# Designing a minibinder against dipicolinate synthase

A tryptophan, set in a loop among phenylalanines and acidic residues, marks this site on Streptococcus dipicolinate synthase. A 64-residue minibinder faces it with its second and third helices.

Target sequence: MYQVVKMQAEFEPWWFFEDWQKNITESADFIQFDEALVCFKEEWQRLYQKLPCYQSRQTLLAAFWSSKEQYWCEECADYLQNYHSLLLLEDWEIVSQKHYIACFEQQKGLVSFSG

Starting binder: NLFEEALRFFISVIRNLLSKGKEPTFRVVLYRVKKYAGGDQDMQAIFLPLMQTFFRLKREAEAQ

All structures and effects on binding here are computed, reflecting a prediction model's judgment of the interface rather than any measurement. Each mutant of the binder is compared with the parent sequence, the best design so far, and its mutations carry forward only where stated.

## Helix 2 and the aromatic loop

Q: Binder L30, in helix 2, rests against target F11, W15 and F17. What does L30V do?

A: The predicted effect is negative. Valine keeps F11 and F17 but loses W15, probably because it is too short to span the aromatic patch. Binder F47 also loses W15.

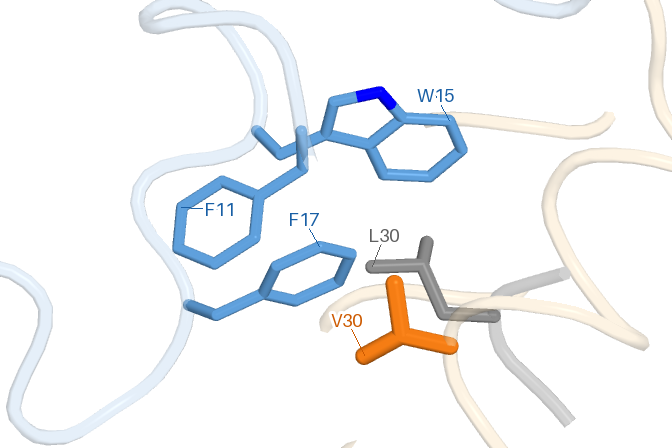
L30V beside target F11, W15 and F17, with the old side chain gray, the new one orange and target residues blue. These views use one predicted model apiece and draw its polar contacts as dashes; a bond that most other predictions lack is treated as absent in the text.

Q: Binder Y31 lies against target C76, D78 and L80 and hydrogen-bonds to D78, while binder K34 touches W15 and forms a salt bridge with E12. How does Y31F/K34R fare?

A: The pair is predicted to be damaging. Phenylalanine preserves the packing but lacks the hydroxyl that bonds to D78. Arginine keeps lysine's partners and adds target F11 and Y83. The lost hydrogen bond may be responsible, but neither mutation is tested alone.

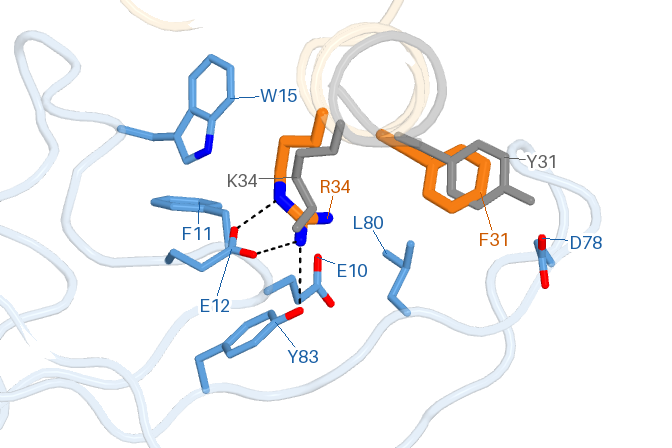
Y31F/K34R with target residues including E12, W15, D78 and Y83.

Q: Binder V33, in helix 2, only grazes target W15. What follows from V33A?

A: Its predicted effect is negative. Alanine makes no lasting contact with the target, though so small a loss hardly explains the result.

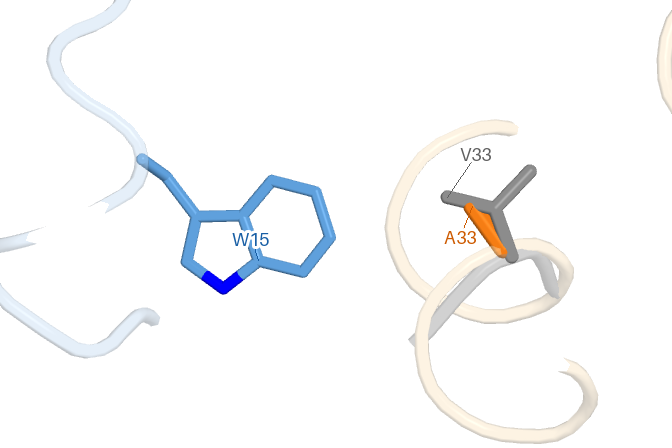
V33A near target W15.

Q: Binder F26, early in helix 2, leans on target F17. What happens with F26R?

A: It is predicted to be tolerated, with no clear gain. Arginine still meets F17 and forms salt bridges with target E18 and D19. Losses elsewhere, including binder L30's contact with F17, may offset these.

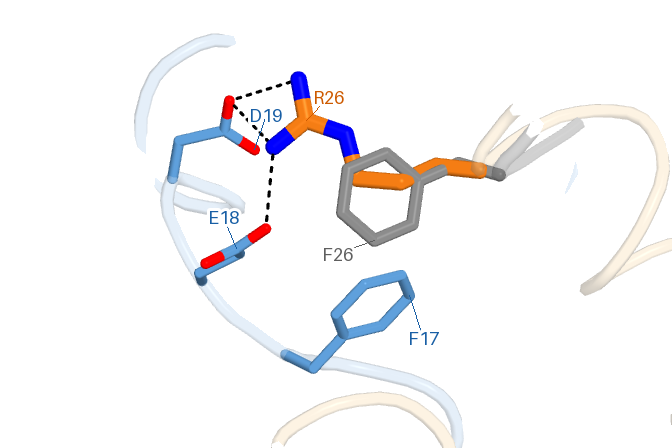
F26R alongside target F17, E18 and D19.

Q: Binder K34 pairs with target E12 and lies along W15. How does K34Y compare?

A: The predicted effect is strongly negative. Tyrosine touches target W15 and F113 and hydrogen-bonds to E12 and Y83, but the salt bridge disappears. Lost charge may matter, as may disturbance of helix 3, where binder Q44 loses target R57 and binder F47 loses W15.

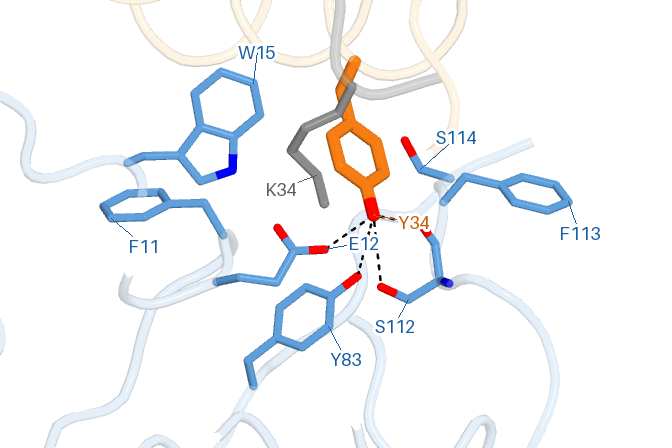
K34Y among target E12, W15, Y83 and F113.

Q: Binder L30 spans target F11, W15 and F17. What about its isomer, in L30I?

A: This mutation is predicted to be damaging. Isoleucine holds W15 and F17 but misses F11. Like valine, it branches close to the backbone, which seems to suit this patch less well than leucine's shape.

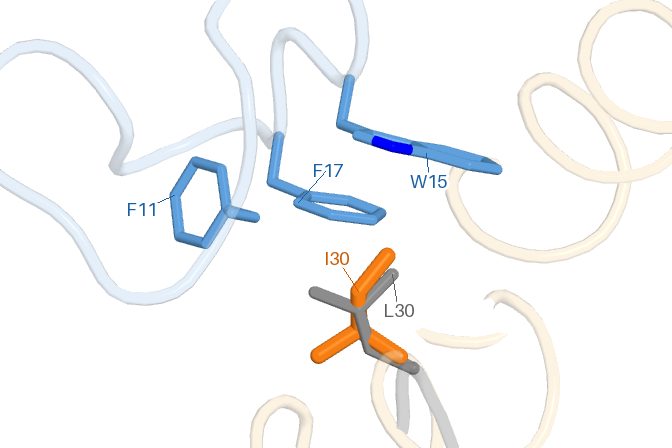
L30I facing target F11, W15 and F17.

## Helix 3 and the supporting fold

Q: Binder F47, in helix 3, sits against target W15. What does F47V do?

A: A negative effect is predicted. Valine has no stable target contact, the binder shifts, and its L30 and K34 also part from W15. The large ring probably helps seat both helices around the tryptophan.

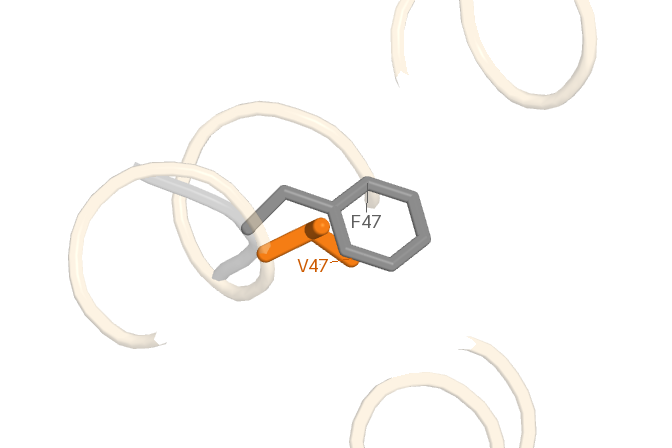
F47V, with the old binder laid onto the new pose and no target residue close enough to draw.

Q: Binder Q44 touches target W15 and hydrogen-bonds to R57. How does Q44R fare?

A: It is predicted to be severely damaging. Arginine abandons both partners for target F113, plausibly repelled by the positive charge of R57.

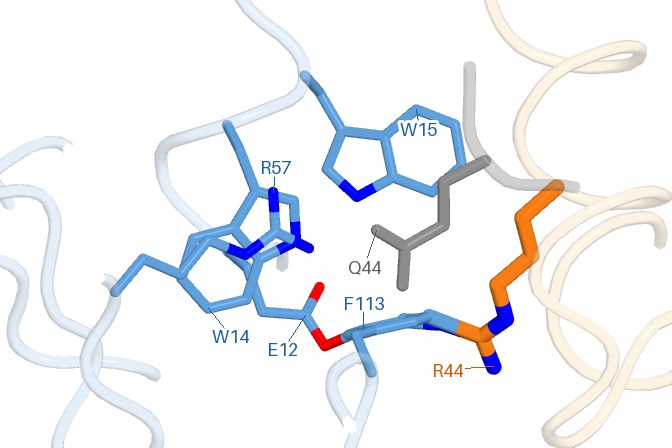
Q44R with target W15, R57 and F113.

Q: Neither binder L18, in helix 1, nor A45, in helix 3, has a lasting target contact. What comes of L18R/A45P?

A: The predicted effect is sharply negative, and the binder can no longer be placed reliably on the target. Proline may break helix 3, or arginine may upset the hydrophobic core, but their effects cannot be separated.

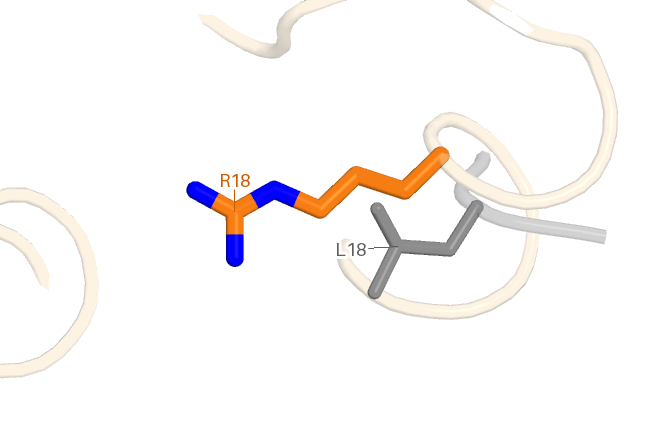
L18R, with the mutant laid onto the earlier design's pose and no target residue close enough to draw.

Q: Binder Q52, in helix 3, hydrogen-bonds to the backbone of target F16. What does Q52N change?

A: The predicted effect is positive, and this mutant becomes the parent sequence. Asparagine nestles against target F17 and E18 and bonds to the E18 backbone, while binder R56 gains a salt bridge with E18. The shorter amide apparently fits the loop more closely.

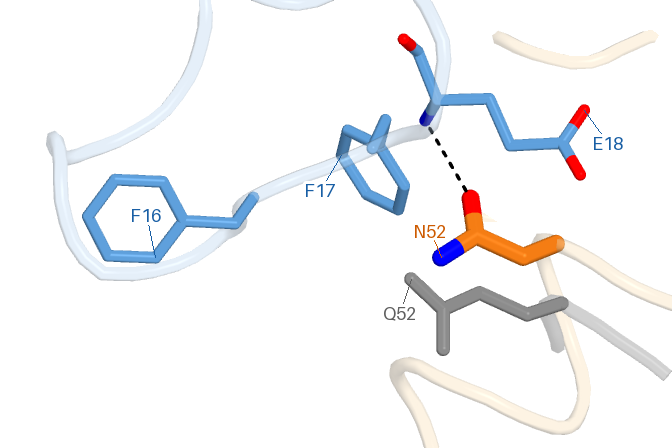
Q52N beside target F16, F17 and E18.

## Around the aromatic patch

Q: Binder Y31 contacts target C76, D78 and L80, with a hydrogen bond to D78. What happens with Y31H?

A: The predicted effect is neutral. Histidine reproduces both the packing and the hydrogen bond, suggesting that either polar ring can serve.

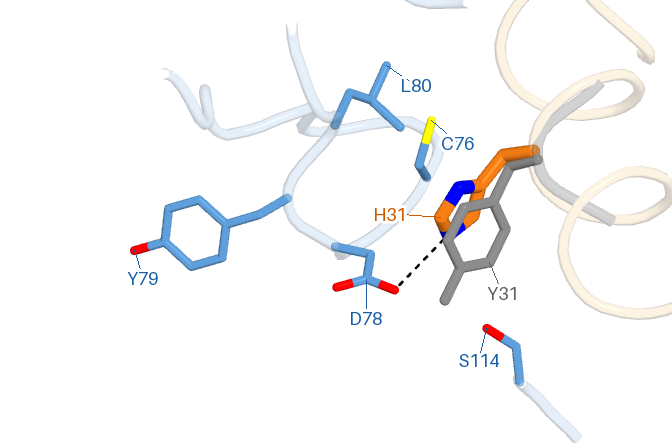
Y31H next to target C76, D78 and L80.

Q: Binder Q44 lies against target W15 and bonds to R57. How does Q44M compare?

A: Methionine is predicted to be damaging. It retains W15 but loses the bond to R57, and binder K34 and F47 lose W15. Together with Q44R, this suggests that R57 needs a good hydrogen-bond acceptor opposite it.

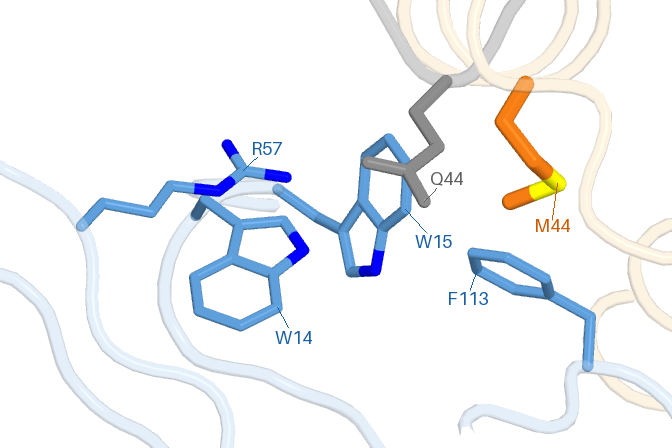
Q44M near target W14, W15, R57 and F113.

Q: Binder R27 forms a salt bridge with target E10 and touches C73 and L80, while binder M51 meets F17. What does R27M/M51W do?

A: A strongly negative effect is predicted, and no dependable bound arrangement emerges. Removing the charge that pairs with E10 could be the cause, as could crowding F17 with tryptophan.

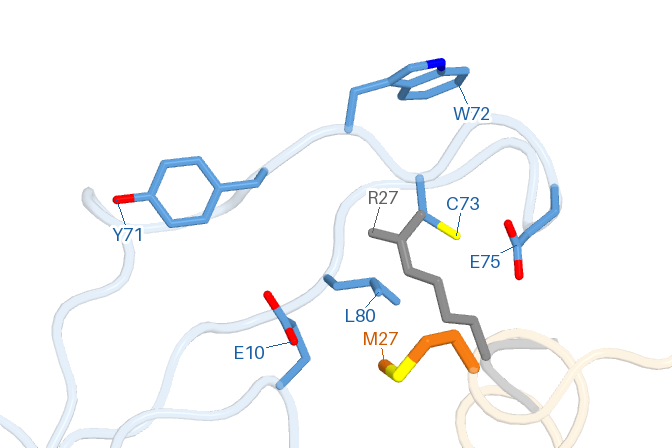
R27M with target E10, C73, E75 and L80.

Q: Binder G38, in the loop between helices 2 and 3, just brushes target F113. What about G38L?

A: It is predicted to be tolerated, without benefit. Leucine finds no consistent partner on the target, so this position probably contributes little to the interface.

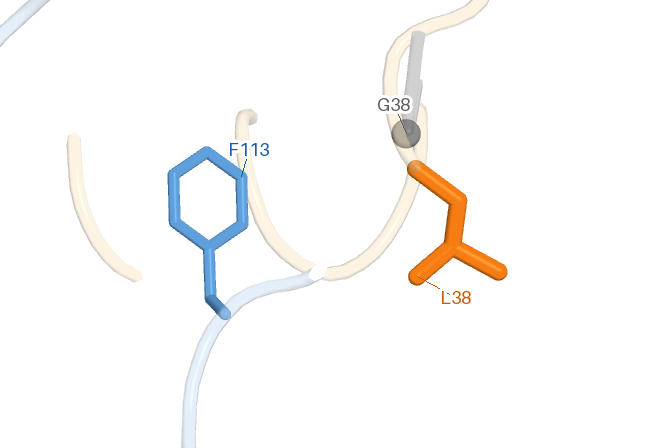
G38L near target F113.

Q: In the current parent sequence, binder F26 touches target F11 and F17. How does F26A fare?

A: Alanine is predicted to be highly damaging. It retains only F17, while binder L48 and N52 lose that ring and binder F47 loses W15. Since arginine is tolerated here, the position seems to need size more than aromaticity.

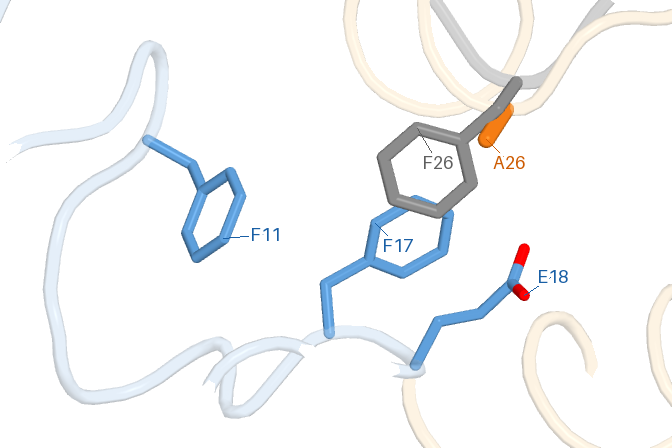
F26A facing target F11, F17 and E18.

## The charged rim

Q: Binder R27 pairs with target E10 and contacts C73 and L80, while binder R59, late in helix 3, pairs with E18. What follows from R27Y/R59Q?

A: The predicted effect is negative. Tyrosine settles against target F11 and L80, and glutamine has no steady partner. The lost salt bridges are a likely cause, though each mutation's share is unknown.

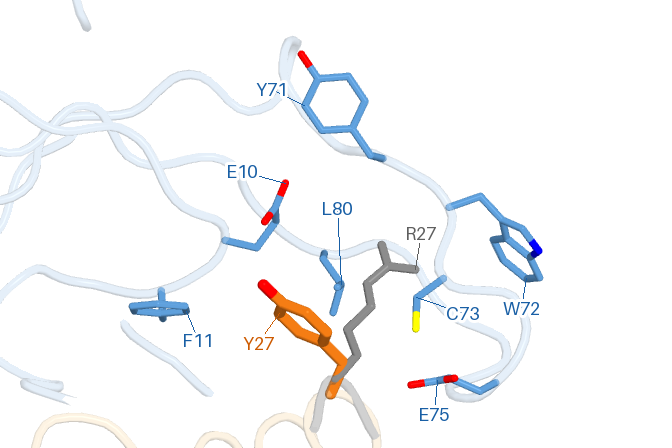
R27Y among target E10, F11, C73 and L80.

Q: Binder Q41, early in helix 3, rests against target R57. What does Q41R do?

A: It is predicted to be advantageous and joins the parent sequence. Arginine stays against R57 and forms a salt bridge with target E105, an attraction that seems to outweigh the nearby like charge.

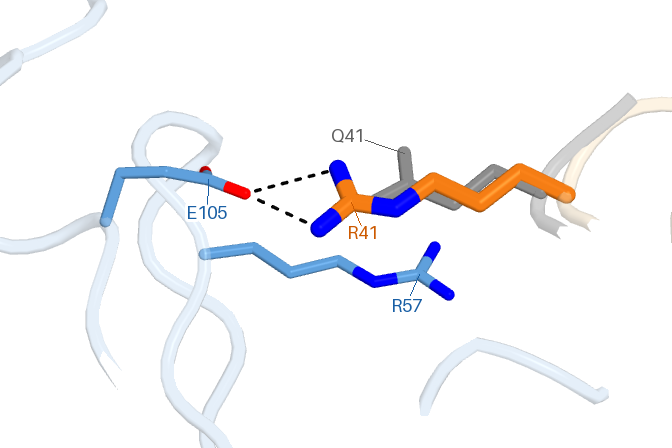
Q41R with target R57 and E105.

Q: Binder F26 contacts target F11 and F17, while binder Q44 touches W15 and hydrogen-bonds to R57. How does F26R/Q44E fare?

A: The predicted effect is strongly positive, and both mutations are kept. Arginine retains F17 and pairs with target D19, while glutamate retains W15 and forms a salt bridge with R57. Binder R27 also regains target E75. Because F26R alone is neutral in an earlier parent sequence, Q44E may contribute more, but it is never isolated and the two may cooperate.

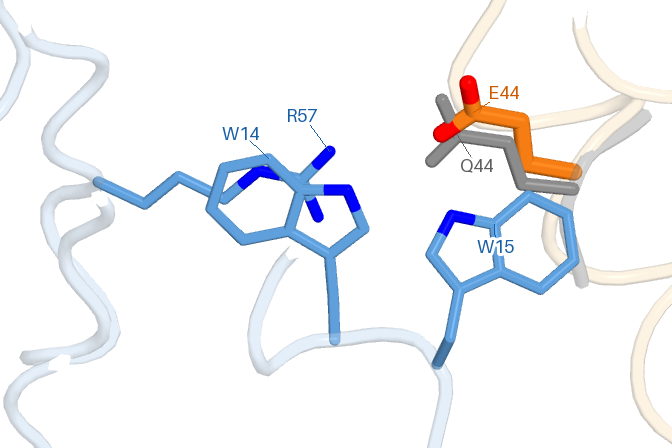
Q44E beside target W14, W15 and R57.

## The whole interface

The best design carries F26R/Q41R/Q44E/Q52N. Its interface is confidently modelled and is predicted to be far better than the starting one.

Final binder: NLFEEALRFFISVIRNLLSKGKEPTRRVVLYRVKKYAGGDRDMEAIFLPLMNTFFRLKREAEAQ

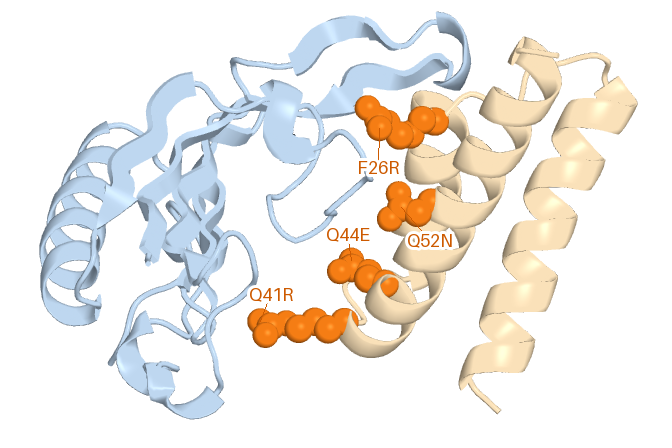
The final complex, with the target pale blue, the binder pale orange and side chains that differ from the start as orange spheres.

The predictions favor a hydrophobic centre over target F11, W15 and F17, built from binder L30 and F47 with L48 and M51 alongside. Nearby, they favor a large side chain at binder position 26, a hydrogen-bonding ring at 31, and a short amide at 52 to meet the loop's backbone.

Around this centre, they favor complementary charges: binder R26 with target D19, R27 with E10 and E75, K34 with E12, R41 with E105, R56 and R59 with E18, and E44 with R57. They disfavor small replacements at binder positions 26, 33 and 47, valine or isoleucine at 30, tyrosine at 34, and arginine or methionine at 44. Removing binder R27's charge or putting proline in helix 3 also looks risky, though that evidence comes only from double mutants.